Engineer: The target is a DUF7344 domain-containing protein from Natronosalvus. The site is an acidic surface of helices and loops with a short stretch of strand, and the binder is a nanobody.

Target sequence: MSQPNMMDERARSIDLTTSDRHRLLADDRRRLVLDILAGTTTPVDLEELAAGIAAREDGVNTPDEGGADRVATTLHHHHLPKMADMYVLEYDPKTNVIRPSGVSLDDVRPGDIDIE

Starting nanobody: EVQLVESGGGLVQAGGSLGLSCSASGLTVSTRTNGWYRQAPGKQREFVARIYVLGTGLYADTVKGRFTISRDNAKNTVYLQMNSLKPEDTAVYYCSSRKLNGPPYWGQGTLVTVSS

Backbone model:
């Protein structure tokens, strides 16, 4: 008997190999990107995404603009292009807009990968 | 008609606290990036604090740890709590609101004077 989730709940899941899931989740910032995007279905700009990551990484109550700018630089040049190549989000580097693809951290966690 | 109306400005002694409010009509703060800027006489307007759609706050270095931005979506209002005020915080404070990739709307401003 198949295990249907709710109505086509996995229709928006992407197919990732075991290797791609490990590569995706190897970096804490990429994990945070997925967590932040899970909270919305609308596009997010780089500025907001970077501010959210900076706040979570610093563990401080008052993240500042300088810290967020450094995160934004790394996201723009490294993480977002890599994640877009894996189809876990869409990133337009001309407008700095990110569009969620419906992939959450729970969809890609290593514990979802069976040996068999 | 879009309106942003700041209130709560006034005279306060150094070391004191003051809360500003920005009531919005004709737009919905919960789906926008909202911010506070300030302008002292003879100076250019400068960024103070910003709250993004997903709720992350970001602060200028000069106010971090002393100021807190927040919003109440049910009241369609954005707040700026200012603690440990200094004479250098004296300025007209403006609230702003923008959509992703959109131009900001601005309020008329509220004067904050911090005396020695």
């Amino acid at each position: 008997m198949s295990q249907p989730n709710m109505m086509d709940e996995r229709a928006r899941s992407i197919d990732l190999t075991t290797s791609d899931r490990h590569r995706l989740l190897a970096d804490d910032r990429r994990r945070l990107v997925l967590d932040i995007l899970a909270g919305t279905t609308t596009p997010v700009d780089l500025e907001e995404l970077a501010a959210g990551i900076a706040a979570r990484e610093d563990g401080v109550n008052t993240p500042d603009e300088g810290g967020a700018d450094r995160v934004a630089t790394t996201l723009h040049h490294h993480h977002l292009p890599k994640m877009a190549d894996m189809y876990v989000l869409e990133y337009d580097p001309k407008t700095n807009v990110i569009r969620p693809s419906g992939v959450s951290l729970d969809d890609v966690r290593p514990g979802d990968i069976d040996i068999e | 008609e879009v309106q942003l109306v700041e209130s709560g400005g006034g005279l306060v002694q150094a070391g004191g606290s003051l809360g500003l409010s920005c009531s919005a009509s004709g737009l919905t703060v919960s789906t926008r990036t909202n911010g506070w800027y300030r302008q002292a006489p003879g100076k250019q307007r400068e960024f103070v604090a910003r709250i993004y759609v997903l709720g992350t706050g970001l602060y200028a270095d000069t106010v971090k740890g002393r100021f807190t931005i927040s919003r109440d979506n049910a009241k369609n209002t954005v707040y700026l709590q200012m603690n440990s005020l200094k004479p250098e915080d004296t300025a007209v404070y403006y609230c702003s609101s923008r959509k992703l990739n959109g131009p900001p709307y601005w309020g008329q401003g509220t004067l904050v004077t911090v005396s020695s």

How do they meet?

Analyst: Every structure and binding effect here is a prediction from assessing modelled interfaces, not a measurement. Numbering is sequential along each chain, with no antibody scheme.

The binder's Arg50 in CDR2 forms a salt bridge with target Glu47, and Arg98 in CDR3 pairs with target Asp45 and Glu47. Binder Tyr52 hydrogen-bonds to that same glutamate, while the CDR2 backbone bonds to target Glu48. On either side, binder Leu58 lies along target Pro63 to Glu65, and binder Leu100 rests against target Pro43, Asp45 and Val97. This design is the incumbent until a mutant improves on it.

Engineer: What does Y52W/R98L do?

Analyst: It is predicted to weaken binding greatly. Leucine cannot keep Arg98's salt bridges, and tryptophan lacks the hydroxyl that Tyr52 offers target Glu47. Either could matter, but the mutant has no reliable pose to inspect.

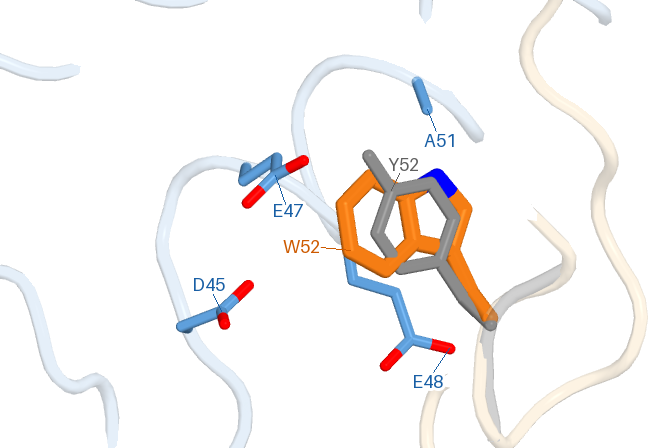
Y52W laid onto the incumbent's pose, with the old side chain gray, the new one orange, and target Asp45, Glu47, Glu48 and Ala51 blue. In every panel, a dashed line is a polar contact in that particular model; a bond that most other predictions lack is treated as absent in the text.

Engineer: And G55Y/L58R?

Analyst: Predicted affinity falls sharply. Gly55 only grazes target Glu48, while Leu58 lines the target's Pro63 loop. The new contacts are uncertain, but tyrosine may crowd the CDR2 turn, and arginine may sacrifice leucine's fit despite the acids nearby.

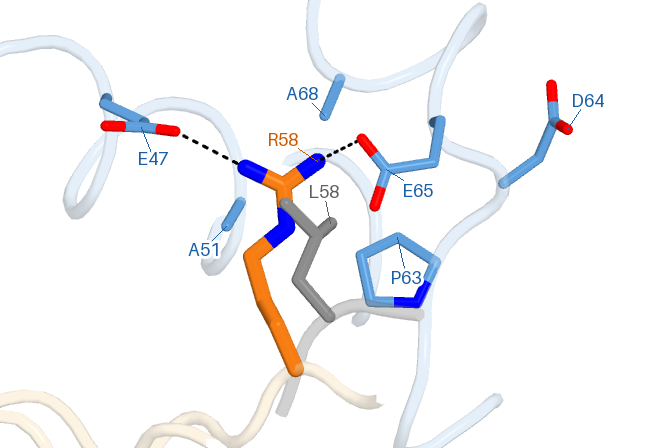
L58R beside target Pro63, Asp64 and Glu65.

Engineer: How does T56V/L100N fare?

Analyst: It is predicted to diminish binding. Val56 keeps threonine's contact with target Ala51 but loses Gly52. Of leucine's target partners, Asn100 retains only Val97, suggesting that a polar amide suits this partly nonpolar patch less well. Binder Tyr59 also loses a backbone hydrogen bond to target Pro63.

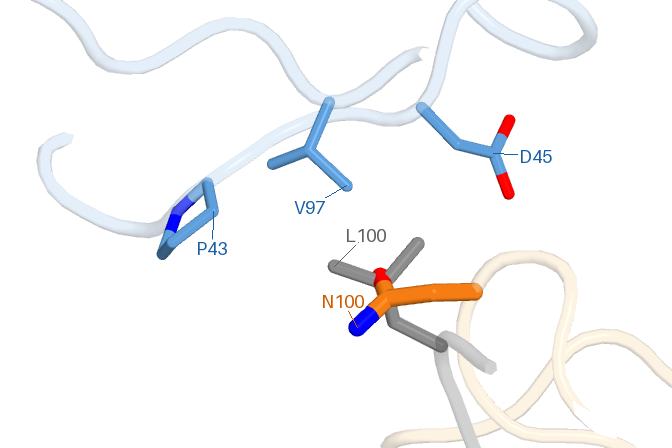
L100N with target Pro43, Asp45 and Val97.

Engineer: What about Y52H/L100Y?

Analyst: Predicted affinity falls a long way, and the mutant cannot be placed with confidence. Histidine may be too short to reach target Glu47 as Tyr52 does, and tyrosine may be too bulky for Leu100's place against target Pro43 and Val97.

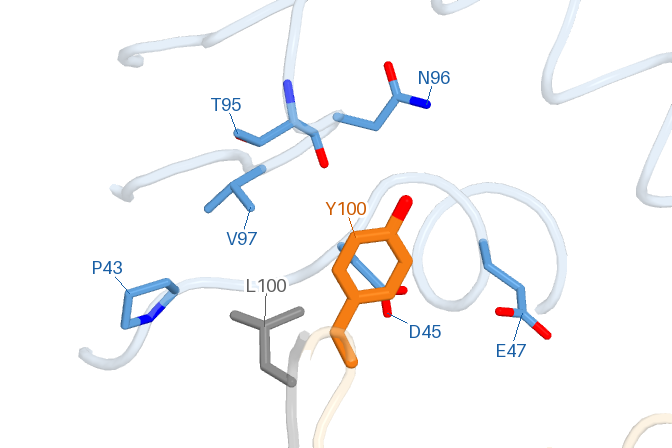
L100Y laid onto the incumbent's pose near target Pro43, Asp45 and Val97.

Engineer: What happens with R50N/R98I?

Analyst: The pair is predicted to weaken binding severely. The arginines that pair with the target's Asp45 and Glu47 patch both become neutral. No dependable pose emerges, but leaving those carboxylates without positive partners is a likely cost.

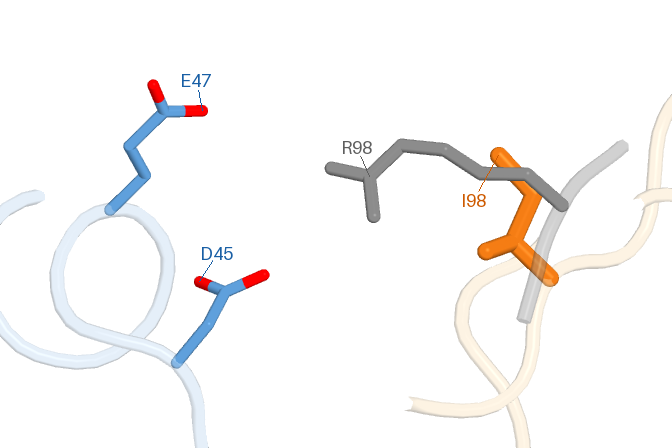
R98I with target Asp45 and Glu47.

Engineer: And L58G/L100M?

Analyst: There is a large fall in predicted affinity. Glycine removes the side chain lying along target Pro63 to Glu65 and loosens the backbone, while methionine offers target Val97 a more flexible partner than leucine. The pose is unresolved, so lost packing is only an inference.

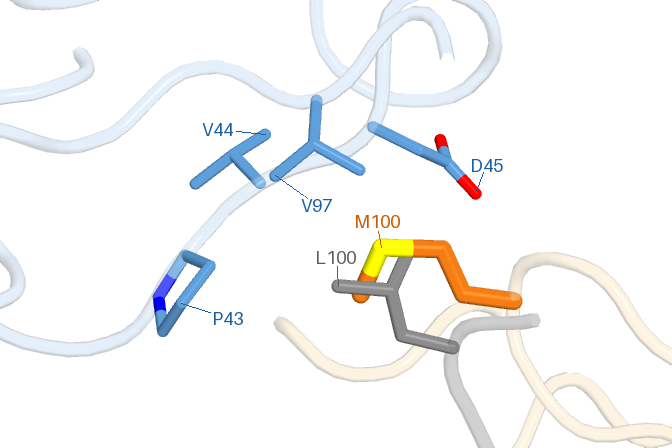
L100M near target Pro43, Val44, Asp45 and Val97.

Engineer: What comes of T56V/G57L?

Analyst: It is predicted to strengthen binding, and both mutations carry forward in a new incumbent. Val56 keeps threonine's contacts with target Ala51 and Gly52 and adds Glu48. Where Gly57 only brushes target Pro63, Leu57 makes a backbone hydrogen bond to target Thr62. Binder Lys64 also gains bonds to that loop's backbone, though some packing is lost elsewhere. CDR2 may sit better against the loop, but neither mutation can take the credit alone.

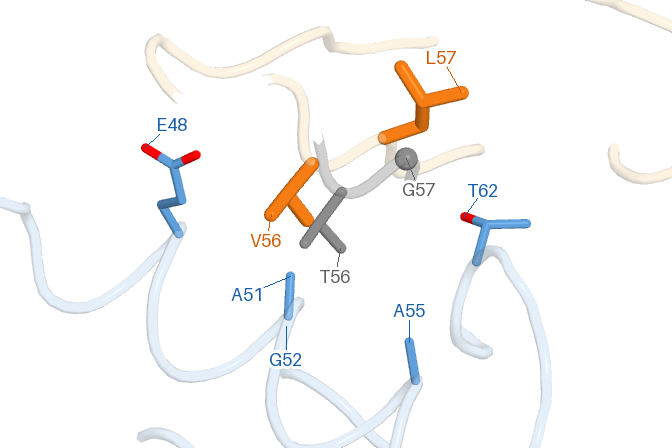
T56V/G57L with target Glu48, Ala51, Gly52 and Thr62.

Engineer: How about L100P/N101R?

Analyst: Predicted affinity falls steeply. In the incumbent, Leu100 covers target Pro43, Val44, Asp45 and Val97, whereas proline reaches only Asp45. Arg101 trades asparagine's contact with target Thr95 for Val97 and sits near target Arg99. Lost packing and repulsion probably both contribute, since even an acidic site has positive spots.

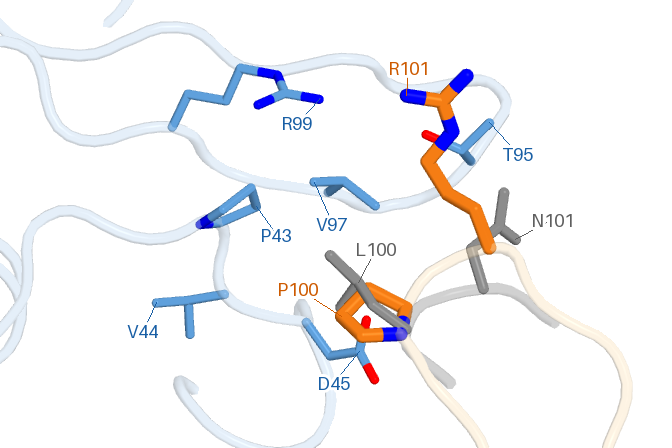
L100P/N101R with target Pro43, Asp45, Thr95, Val97 and Arg99.

Engineer: What does Y52K/V56D do?

Analyst: It is predicted to diminish binding drastically, with no trustworthy pose. Lysine gives up the aromatic ring resting on target Glu47 and Glu48. Aspartate puts a negative charge where Val56 touches target Glu48, which would plausibly repel it.

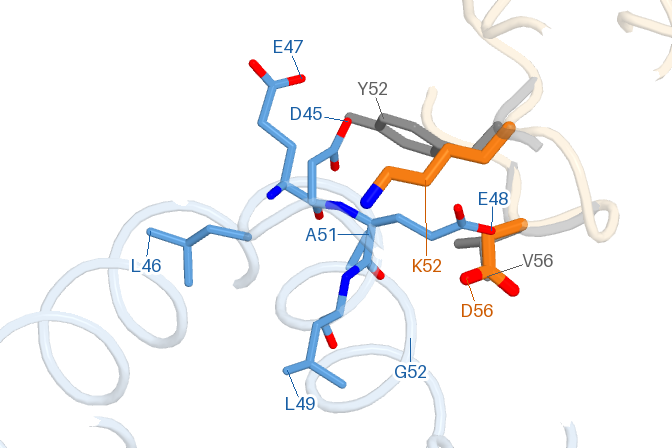
Y52K/V56D laid onto the incumbent's pose near target Glu47, Glu48, Ala51 and Gly52.

Engineer: And L57F/L58V?

Analyst: Predicted affinity falls. Phe57 keeps the backbone bond to target Thr62 and adds packing there. Val58 still touches target Pro63 but loses leucine's contact with target Glu65, so its shorter reach may outweigh whatever the ring adds.

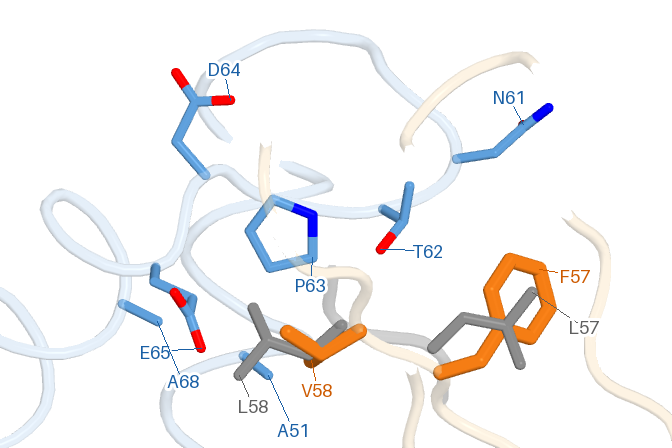
L57F/L58V beside target Thr62, Pro63 and Glu65.

Engineer: What is the outcome for R50Y/Y52R?

Analyst: The swap is predicted to weaken binding greatly. In the incumbent, target Glu47 receives a salt bridge from Arg50 and a hydrogen bond from Tyr52. Exchanging them preserves net charge yet gives no convincing pose, which suggests that the placement of each group matters.

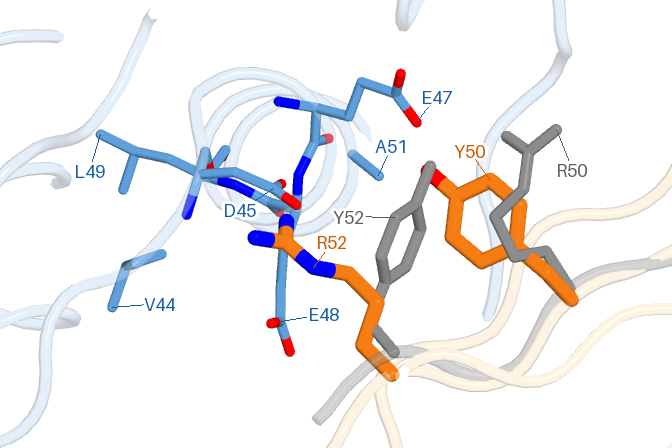
R50Y/Y52R laid onto the incumbent's pose near target Asp45, Glu47 and Glu48.

Engineer: How does V53T/N101I compare?

Analyst: Predicted affinity is essentially unchanged, so the incumbent stays. Thr53 keeps valine's backbone bond to target Glu48 and adds a side-chain bond. Ile101 touches target Val97 as well as asparagine's partner, Thr95. The added contacts bring no evident gain, and the structure does not show why.

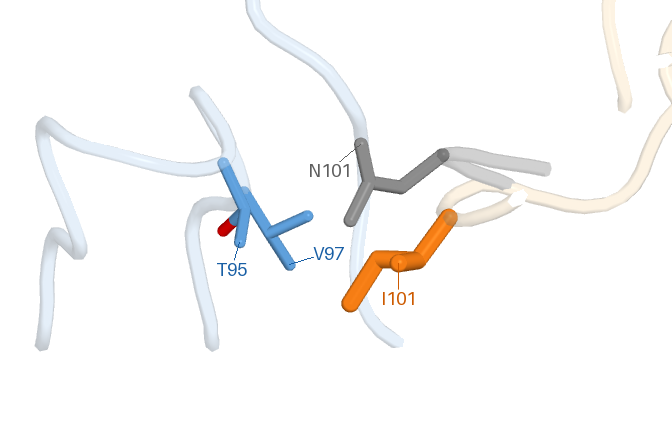
N101I with target Thr95 and Val97.

Engineer: What about V56Y/L57H?

Analyst: This mutant is predicted to boost binding and becomes the incumbent. Tyr56 keeps valine's contacts with target Glu48 and Gly52, gives up Ala51, and reaches the target's Ile36 and Arg56, hydrogen-bonding to the latter. His57 retains the backbone bond to target Thr62 and adds a side-chain bond that leucine cannot make. Rings with polar groups seem to suit this mixed surface, though their separate shares are unknown.

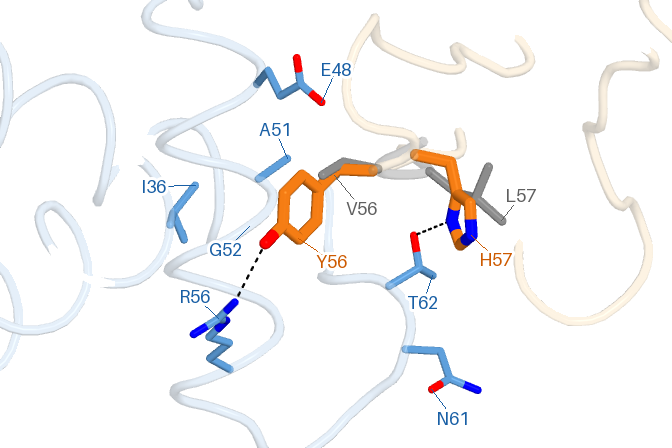
V56Y/L57H with target Ile36, Glu48, Gly52, Arg56 and Thr62.

Engineer: And N34M/Y56V?

Analyst: Predicted affinity falls sharply. Val56 abandons tyrosine's partners for target Ala51, Ala55 and Pro63. Binder His57 loses its side-chain bond to target Thr62, despite gaining a backbone bond with target Asn61. Binder position 34 has no consistent target contact before or after, so any effect from it is probably indirect.

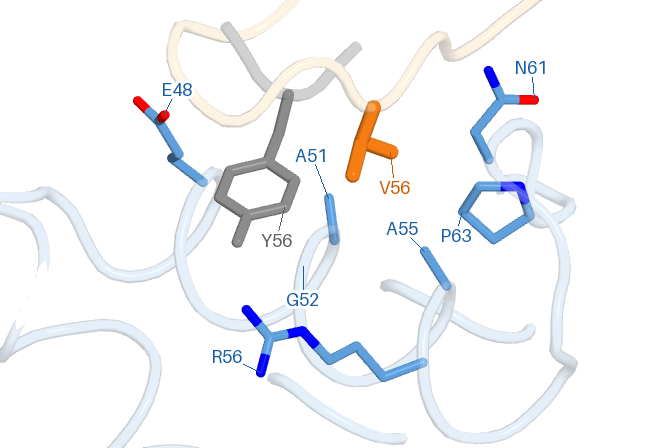
Y56V among target Ala51, Ala55, Arg56 and Pro63.

Engineer: What happens with Y52F/Y56V?

Analyst: It is predicted to diminish binding greatly. Phe52 still lies against target Glu47 and Glu48 but has no hydroxyl to bond with Glu47. Val56 cannot reach the target's Ile36 or Arg56, and binder His57 again loses its side-chain bond. The tyrosine hydroxyls may both matter, but this pair does not separate them.

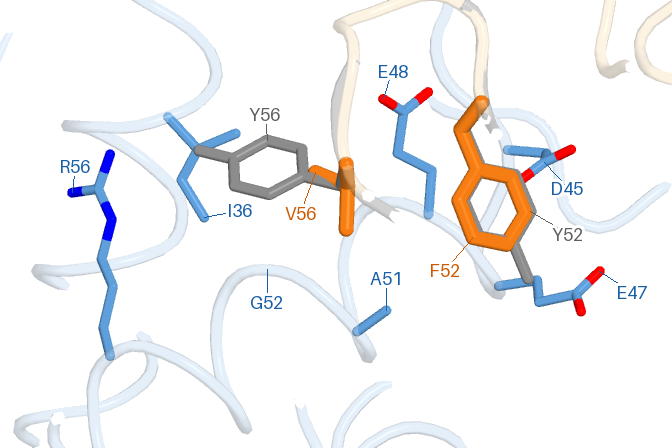
Y52F/Y56V with target Ile36, Glu47, Glu48 and Arg56.

Engineer: How does V53N/L100Y fare?

Analyst: Predicted affinity falls. Asn53 preserves the backbone bond to target Glu48, while Tyr100 keeps leucine's target contacts except Asp45. Binder Gly55 loses a backbone bond to target Glu48, and binder Tyr56 slips off target Ile36 and Glu48, so the mutations may disturb how CDR2 sits.

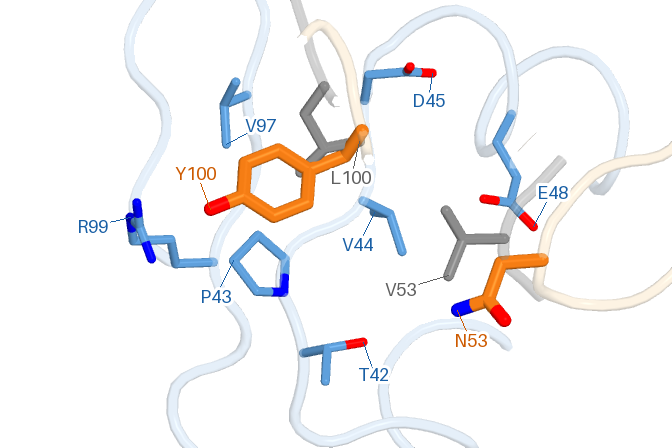
V53N/L100Y with target Pro43, Asp45, Glu48 and Val97.

Engineer: What does R98K/L100T do?

Analyst: It is predicted to weaken binding severely. Lys98 remains positive but loses arginine's salt bridges and only skims target Asp45. Arginine's longer, forked side chain may be needed to span target Asp45 and Glu47. The smaller Thr100 also loses target Pro43 and Val44, so the cost may be shared.

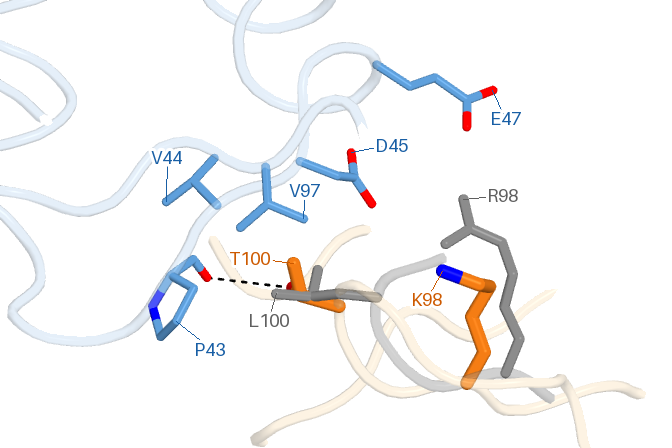
R98K/L100T with target Pro43, Val44, Asp45, Glu47 and Val97.

Engineer: And Y56N/R98H?

Analyst: Predicted affinity falls far below the incumbent's, and the new contacts cannot be assigned reliably. Asparagine is probably too short to replace tyrosine against the target's Ile36 and Arg56. Histidine, short and mostly neutral, is unlikely to reproduce Arg98's salt bridges.

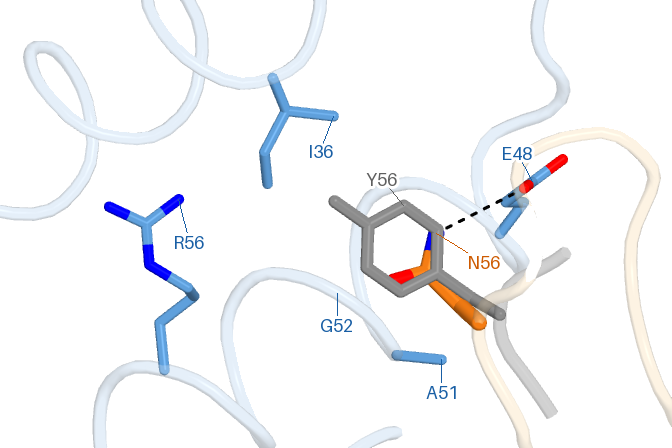
Y56N near target Ile36, Glu48, Gly52 and Arg56.

Engineer: What about Y52N/Y59F?

Analyst: These mutations are predicted to diminish binding drastically. Asn52 lacks the ring and reach that tyrosine brings to target Glu47 and Glu48, while Phe59 removes the hydroxyl from a residue touching target Thr62. The former looks more disruptive, but no credible pose is available to confirm that.

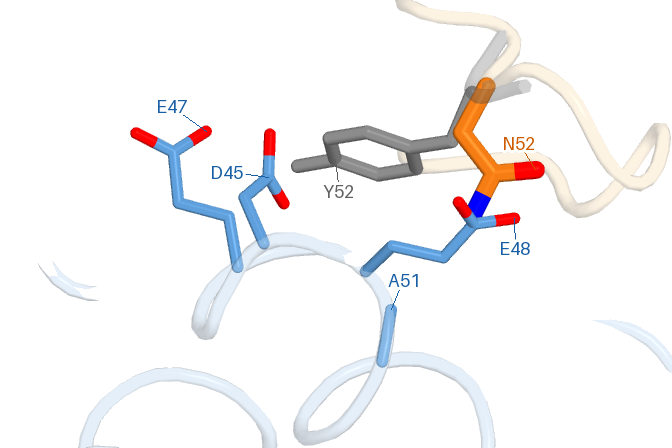
Y52N laid onto the incumbent's pose near target Asp45, Glu47, Glu48 and Ala51.

Engineer: Which design comes out best overall?

Analyst: The one carrying T56Y/G57H relative to the start, reached through T56V/G57L and then V56Y/L57H. Its predicted affinity is far above the starting design's, with moderate confidence in the modelled interface.

Final sequence: EVQLVESGGGLVQAGGSLGLSCSASGLTVSTRTNGWYRQAPGKQREFVARIYVLGYHLYADTVKGRFTISRDNAKNTVYLQMNSLKPEDTAVYYCSSRKLNGPPYWGQGTLVTVSS

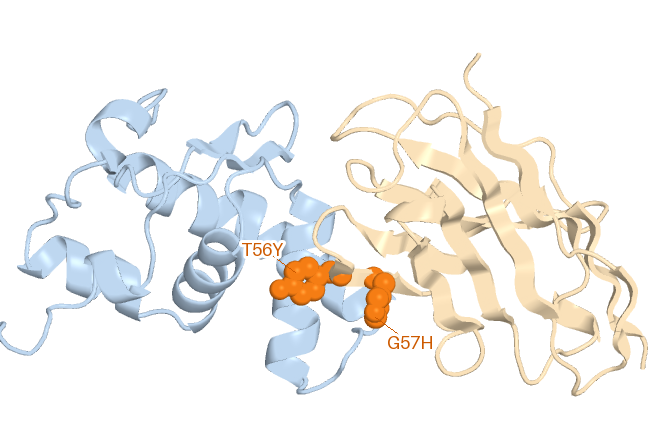
The whole final complex, with the target pale blue, the binder pale orange and the T56Y/G57H side chains as orange spheres.

Engineer: So what does this target want from a binder?

Analyst: The predictions favor arginines at binder positions 50 and 98 facing the target's Asp45 and Glu47 patch, with Tyr52 bonding to target Glu47 and the CDR2 backbone holding target Glu48. They favor leucine on each flank, at 58 against target Glu65 and at 100 against target Pro43, Val44 and Val97. The gains come at binder positions 56 and 57, where tyrosine reaches the target's Ile36 and Arg56 and histidine bonds to its Thr62.

Because the mutations come in pairs, each single-position preference is an inference. Still, the predictions argue against replacing or moving the arginines, replacing Tyr52 or Tyr56, or exchanging those leucines for smaller, polar or bulkier residues. They also disfavor placing an acid beside target Glu48 or a positive charge beside target Arg99.